User: How does an antibody grip a surface where charged side chains lie among greasy ones, when burying a charge costs it its water? My target is a DUF3006 family protein from Indiicoccus explosivorum, and my binder is an antibody Fv.

Target: MKSGKYTVDSIQDGIVKLLYRPDESIEEIIPIEEFPFEVPEGLIIEVRVKDGEAFLEPLYYETMKVEQRMKAKMDELKKRK

Starting Fv: VH: QVQLVQSGAEVKKPGSSVKVSCKASGGTFGNYKLSWVRQAPGQGLEWMGWIAPLYGRTNYAQKFQGRVIITADESSNTAYMELNSLKSEDTAVYYCAKPPNVNEPGYYYIGSRRFAIWGQGTMVTVSS VL: DIVLTQTPLSLPVSLGDQASISCRSSQSLLDSNGNTFLHWYLQKPGQSPKLLIYKVSNRASGVPDRFSGSGSGTDFTLKISRVEAEDLGVYFCSQSSLFSPPTFGAGTKLELK

The two are predicted to dock like this:
């Protein structure tokens, strides 16, 4: 698992899929039971890997900022029509 | 230097419940899973479930689902495992166990999830 | 659940002998990140288990270098190069793969002949 920021892409059959934000062709899967916090789609998680050991931090403020940018982009596209 | 100190031995009747405590000493609970593992006399080790003490979220082994309740009290730095509807086959030593102490403030540990630190064990005897 | 099968279940030795304990997994323990979360514990009589080896071959803090672990995929081995009296007890292998609940082998009792 590479260190860096991931987005929760989907949750299917109890499996959380994470996309590596610098390169979304890199996917990671983790069982939902492994997370102590809620993992809604779109949540940004920072991953640190140290000596092959993974550590996670949910980035709620950054998630909110990304959601706001996506909403603004969608509103701008609607104005073009 | 976190150590896990458990409550004392208990003798219980079938059909009753037991609640075993596990206190973190020399520090506080961190961002990791605290597991409960039992060992019946002359038998191997059996994982029962975990709690993330700082979040309160739990996961139970299928065998114990519906009979086990794992909780944590942050203010007392103590976790609890309650096993209901006791049967004679529940006679075992019950351990709490945690991963190694790591210094990643603010991050939740999901590494190898090995049991580096164990409580001393609590003998629970279920007999008529 | 992942089943771990240990052999032998009892291993009689003399002090100074080399000892070898096998752990075989019902499925590969190699994960998508190249990690293998297979561990070894020693439980001495009347004591809690003690972590000896983690992630196949890494010695836990304070574990003598006469203990070594090896293996990959489904087959793993714990070796003790020169058995000392303090090494007697029951050895368990364990796995903590992300997509499985933690499971343990049945144990191998290392005992004097």

Advisor: The site spans strands, loops and short helices, so each replacement has to be weighed for shape, charge and hydrogen bonding. Structures and outcomes here are all computed predictions, not measurements. Numbering runs sequentially along each chain, without an antibody scheme. Binder residues are marked heavy or light, and unmarked ones are the target's. The template is the best design so far.

User: The first trial is heavy E104K/I110W with light L98Y. In CDR-H3, heavy E104 forms salt bridges with R48 and K50, while heavy I110 touches I30, A54 and L56. Light L98 meets E34. Does this undermine what the template does well?

Advisor: Yes, predicted binding falls sharply, and no reliable pose emerges. Lysine facing positive charges could be repelled and tryptophan could crowd the site, but the effects cannot be separated.

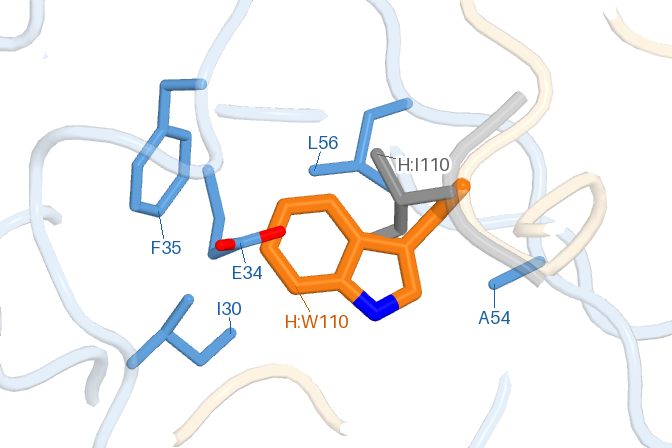
Heavy I110W near I30, E34, F35, A54 and L56, with the old side chain gray, the new one orange and target residues blue. Throughout, dashed lines are the polar contacts of just the one model drawn; the text follows the consensus of the predictions, so the two can differ.

User: Take heavy Y107M/Y109L with light S97N. Heavy Y107 lies across E46, R48 and F55 through E57; heavy Y109 touches F55 and hydrogen-bonds to E53; light S97 has no steady partner. Does this variant at least match the template?

Advisor: It far surpasses it in the prediction and becomes the template. Heavy M107 keeps the old contacts and adds V47, heavy L109 touches E53 and F55, and heavy S112 now hydrogen-bonds to E53. Light N97 remains unengaged. Flexible aliphatic side chains may fit these strands better than rings, though no replacement can be credited alone.

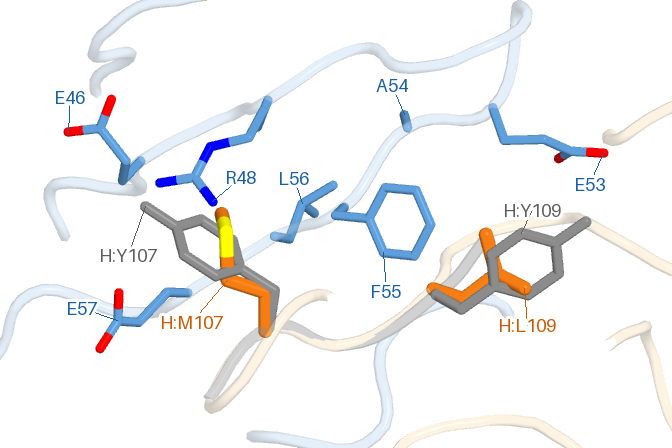
Heavy Y107M/Y109L beside E46, R48 and E53 through E57.

User: What verdict would you give heavy V102Q/I110N with light N33Y? Heavy V102 touches F55, heavy I110 sits among I30, F35 and L56 with a backbone bond to A54, and light N33 bonds to M1's backbone.

Advisor: Very unfavourable for predicted binding. Heavy Q102 loses F55, heavy N110 touches only P36, and heavy M107 leaves F55 and L56, although light Y33 hydrogen-bonds to E28. Polar amides probably make poor substitutes on this greasy patch.

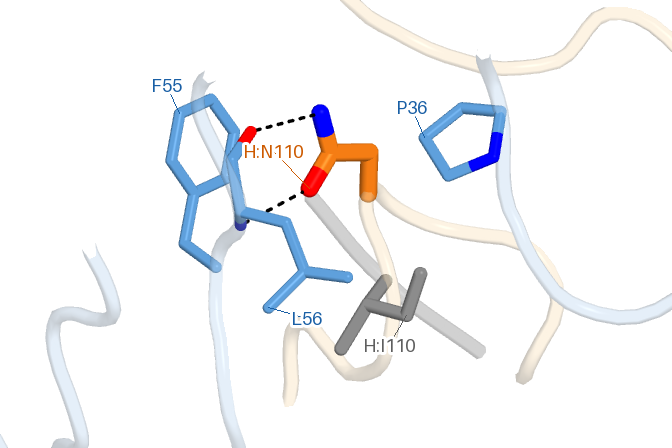
Heavy I110N near P36, F55 and L56, with the old binder laid onto the new pose.

User: Heavy S112 hydrogen-bonds to E53. Does heavy S112R undermine the template?

Advisor: Yes, modelled binding drops steeply. The arginine touches E53 but forms neither the hydrogen bond nor a salt bridge. It may be too long to aim its charge at so close a neighbour.

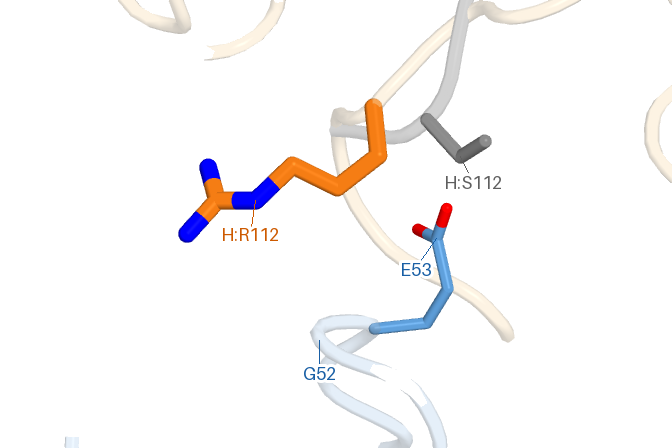
Heavy S112R beside G52 and E53.

User: Heavy Y55, in CDR-H2, rests against P36 and F37. I need a binder as good as the template. Does heavy Y55D clear that bar?

Advisor: No, it is predicted to fall short. Aspartate only grazes P36, and heavy K33 and light L98 lose contacts with E34. A small charged group probably cannot replace a ring against proline and phenylalanine.

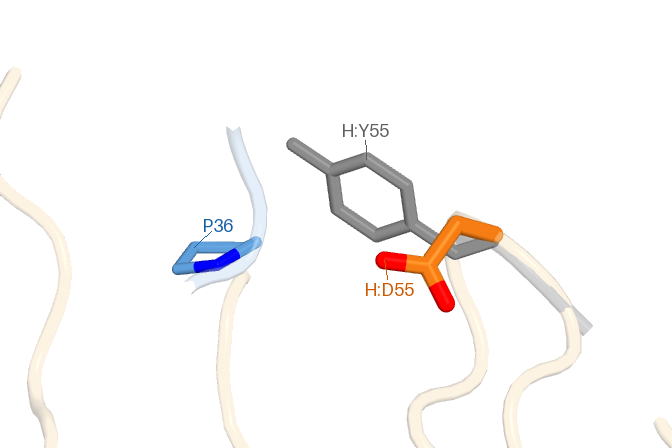
Heavy Y55D near P36, with the old binder laid onto the new pose.

User: Heavy R113 forms a salt bridge with E34, heavy R114 one with E53, and light L98 touches P31 and E34. What is the verdict on heavy R113L/R114Y with light L98P?

Advisor: Favourable: predicted binding rises, and this becomes the template. Heavy L113 has no steady contact, heavy Y114 brushes E53, and light P98 keeps P31. Heavy K33 also loses its E34 salt bridge, and heavy S112 its E53 bond, but heavy K33 and heavy R57 gain bonds to the backbones of E33 and I32, and heavy A52 meets P36. Perhaps the salt bridges barely repaid the cost of shedding water.

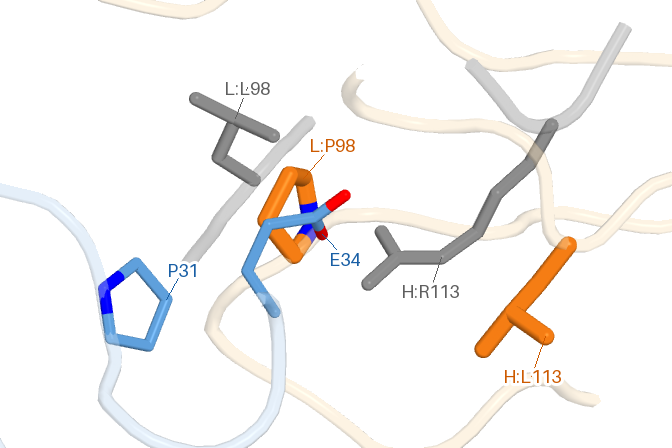
Light L98P and heavy R113L near P31 and E34.

User: Consider heavy Y55D/Y108L/L109Y. Heavy Y55 covers P36 and F37, heavy Y108 hydrogen-bonds to E34 and to L56's backbone, and heavy L109 touches E53 and F55. Does this undermine the template?

Advisor: Yes, severely, in the prediction. Heavy D55 loses F37, and heavy L108 keeps the L56 bond but loses E34. Heavy Y109 bonds to E53 again, while heavy K33 trades its backbone bonds for a salt bridge. Heavy Y55D was unfavourable alone, so it probably contributes.

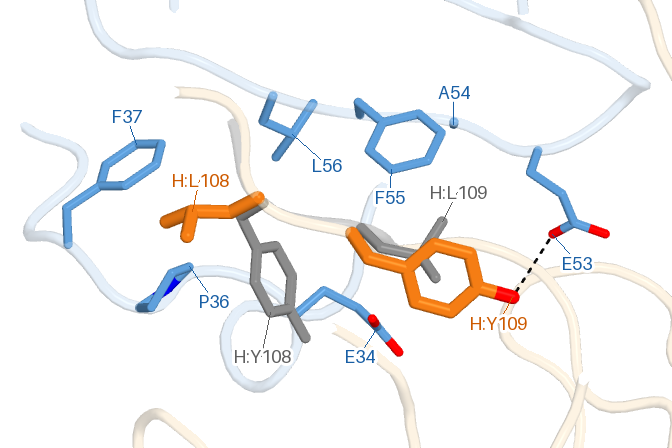
Heavy Y108L/L109Y near E34, P36, F37 and E53 through L56.

User: Does heavy K33N/L109D with light K55Y clear the bar? Heavy K33 bonds to the backbones of E33 and E34, heavy L109 touches E53 and F55, and light K55 skims G52 and E53.

Advisor: No, it is predicted to fall far short, with no trustworthy pose. Aspartate beside E53 may be repelled, and asparagine may be too short for lysine's backbone bonds.

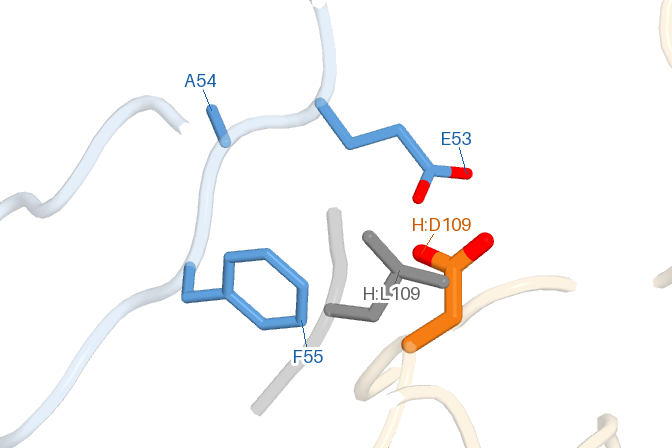
Heavy L109D near E53, A54 and F55, with the variant laid onto the earlier design's pose.

User: Heavy Y108 bonds to both the side chain and backbone of E34, besides meeting P36 and L56. Your verdict on heavy Y108F?

Advisor: Unfavourable; computed binding goes down. Phenylalanine keeps P36 and the L56 backbone bond but loses E34. Only a hydroxyl has been removed, which suggests that its hydrogen bonds matter.

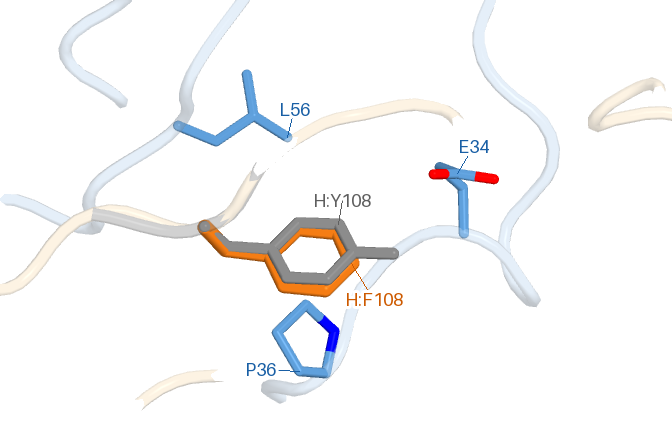
Heavy Y108F near E34, P36 and L56.

User: Heavy A52 sits against P36. Does heavy A52D undermine the template?

Advisor: Yes, predicted binding suffers greatly, and the pose becomes uncertain. A larger, charged group would probably be buried against proline with nothing to pair with.

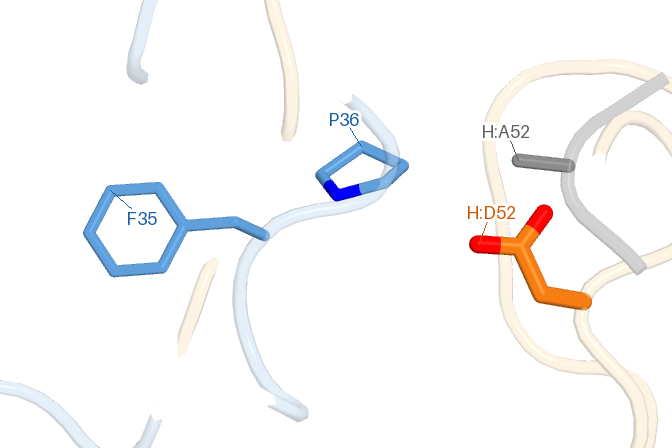
Heavy A52D beside F35 and P36.

User: Heavy E104 pairs with R48 and K50, heavy Y108 bonds to E34, and light F99, in CDR-L3, touches I15, I29 and P31. Does heavy E104A/Y108F with light F99E meet the bar?

Advisor: No, the prediction puts it far below. Heavy A104 retains only F55, heavy F108 again loses E34, and light E99 retains only P31. The drop exceeds that of heavy Y108F alone, so the lost salt bridges, the uncovered isoleucines or both probably add to it.

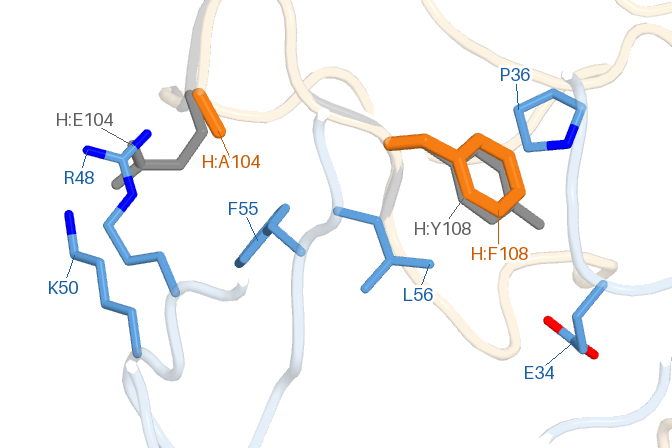
Heavy Y108F/E104A near E34, P36, R48, K50, F55 and L56.

User: Heavy L109 lies against E53 and F55. What verdict does heavy L109I get?

Advisor: Strongly unfavourable for modelled binding. Isoleucine touches the same residues, and elsewhere heavy R57 merely stops resting on I32, so the contacts do not explain the drop. Branching nearer the backbone might strain the loop.

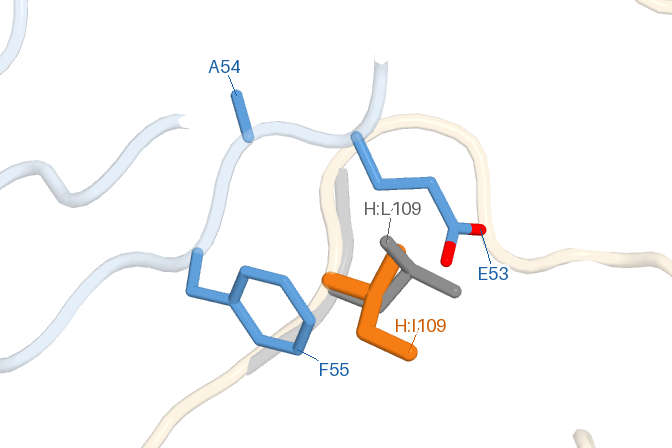
Heavy L109I beside E53, A54 and F55.

User: Does heavy K33A/V102L with light P98I undermine the template? Heavy K33 holds the E33 and E34 backbone, heavy V102 touches F55, and light P98 touches P31.

Advisor: Yes, predicted binding is much weaker. Heavy A33 makes no steady contact, heavy L102 still meets F55, and light I98 reaches both P31 and E34. The lost lysine bonds are a plausible cause, though not an isolated one.

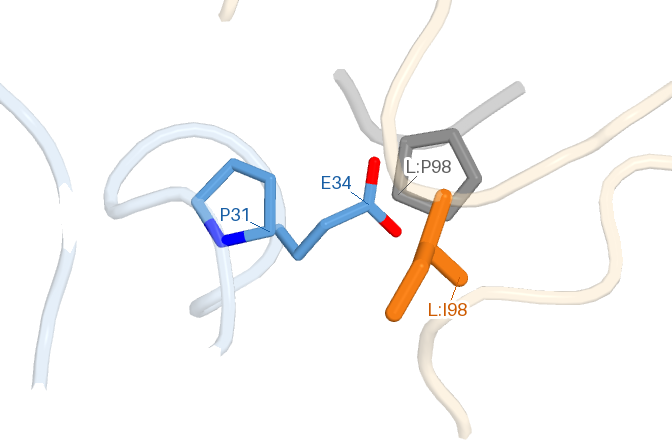
Light P98I near P31 and E34.

User: Heavy M107 spans E46, R48 and F55 through E57; heavy I110 touches E34, A54 and L56; light F99 covers I15, I29 and P31. Is heavy M107I/I110K with light F99L at least as good as the template?

Advisor: No, it is predicted to be far worse, and no dependable pose is found. Burying lysine beside L56 could be costly, and the other replacements may also spoil the fit.

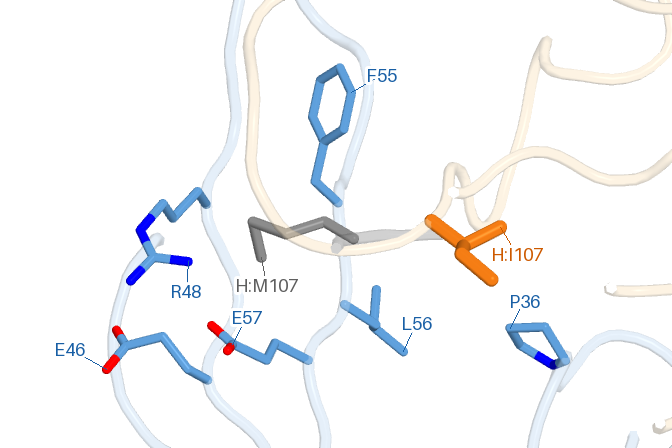
Heavy M107I near P36, E46, R48, F55, L56 and E57.

User: What is your verdict on heavy W50R/M107D with light Y54N? Heavy W50 grazes E33, F35 and P36, heavy M107 lies across the strands around F55, and light Y54, in the framework, has no steady contact.

Advisor: Very unfavourable in the prediction, with the binder's placement unresolved. Aspartate between E46 and E57 may be repelled, and losing the aromatics could disturb the antibody's own loops.

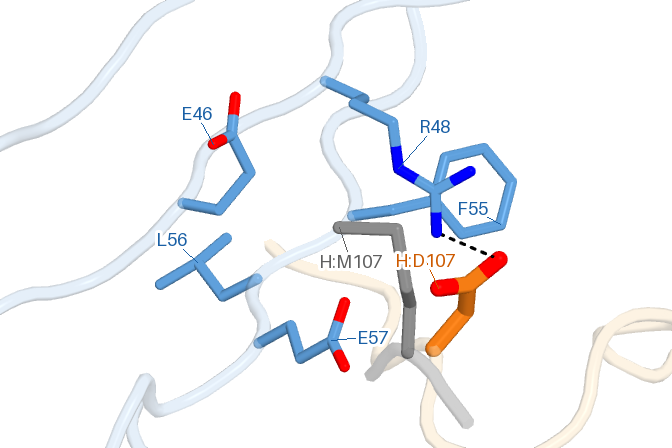
Heavy M107D near E46, R48, F55, L56 and E57.

User: Heavy K33 bonds to the E33 and E34 backbone, heavy W50 brushes that region, and heavy N59 touches E33. Does heavy K33I/W50Y/N59K undermine the template?

Advisor: Yes, computed binding drops sharply. Heavy I33 has no steady partner, heavy Y50 makes only glancing contact, and heavy K59 gains a salt bridge with E34. That bridge seemingly cannot make up for what is lost, including the backbone bonds.

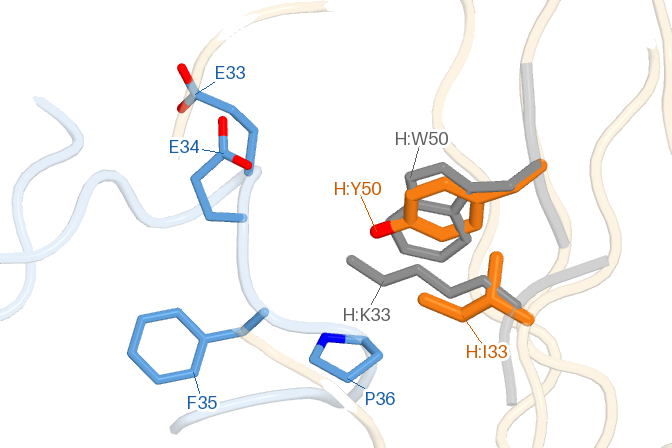
Heavy W50Y/K33I near E33 through P36, with the old binder laid onto the new pose.

User: Light P98 touches P31. Does light P98I by itself clear the bar?

Advisor: Yes, it is predicted to surpass the template and takes its place. Isoleucine keeps P31 and adds E34, while heavy K33 regains its salt bridge with E34. The extra reach may help position that glutamate. This also points to the heavy replacements as the trouble in heavy K33A/V102L with light P98I.

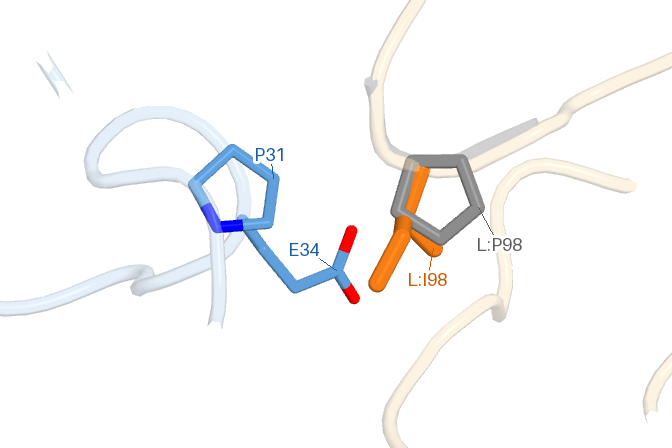
Light P98I beside P31 and E34.

User: Heavy Y55 covers P36, F37 and P58; heavy R57 bonds to the backbones of I32 and F35; heavy V102 touches F55. What verdict would you give heavy Y55F/R57L/V102I?

Advisor: Strongly unfavourable for expected binding. Heavy F55 retains only F37, heavy L57 touches P36 and F37 without the hydrogen bonds, and heavy I102 still meets F55. Losing arginine's hold on the backbone is a likely contributor.

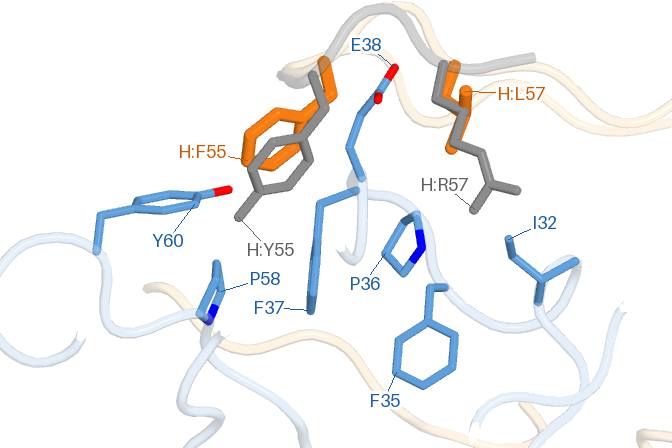
Heavy R57L/Y55F near I32, F35 through E38, P58 and Y60.

User: Which design is best overall, and what does this target want?

Advisor: The best carries heavy Y107M/Y109L/R113L/R114Y and light S97N/L98I. It is predicted to bind far better than the start, with a confidently modelled interface.

Final Fv: VH: QVQLVQSGAEVKKPGSSVKVSCKASGGTFGNYKLSWVRQAPGQGLEWMGWIAPLYGRTNYAQKFQGRVIITADESSNTAYMELNSLKSEDTAVYYCAKPPNVNEPGMYLIGSLYFAIWGQGTMVTVSS VL: DIVLTQTPLSLPVSLGDQASISCRSSQSLLDSNGNTFLHWYLQKPGQSPKLLIYKVSNRASGVPDRFSGSGSGTDFTLKISRVEAEDLGVYFCSQSNIFSPPTFGAGTKLELK

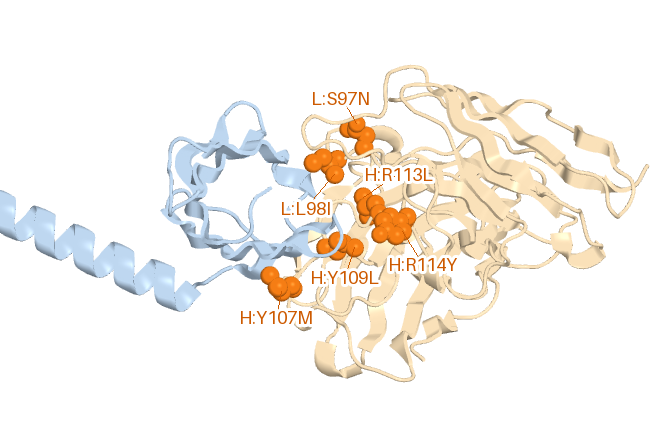
The whole final complex, with the target pale blue, the binder pale orange and side chains that differ from the start as orange spheres.

The predictions favor a CDR-H3 that lies along the A54 to L56 strand, with backbone bonds from heavy Y108 and heavy I110. Its nonpolar surface comes from heavy V102, heavy M107, heavy I110 and heavy L109, where even isoleucine fares badly. Around P36, they favor a small heavy A52 and an aromatic heavy Y55. In CDR-L3, light I98 meets P31 and E34, and light F99 covers I15 and I29.

The favored polar groups have definite partners: the heavy Y108 hydroxyl with E34, heavy K33 and heavy R57 with the I32 to F35 backbone, and heavy E104 with R48 and K50. The support for those charged residues comes only from combined replacements.

The predictions argue against aspartate beside P36, arginine at heavy 112 and, less directly, polar or bulky replacements for heavy I110. They also caution against prizing a salt bridge for its own sake, since heavy R113 and heavy R114 prove dispensable and new bridges appear in designs that fare far worse.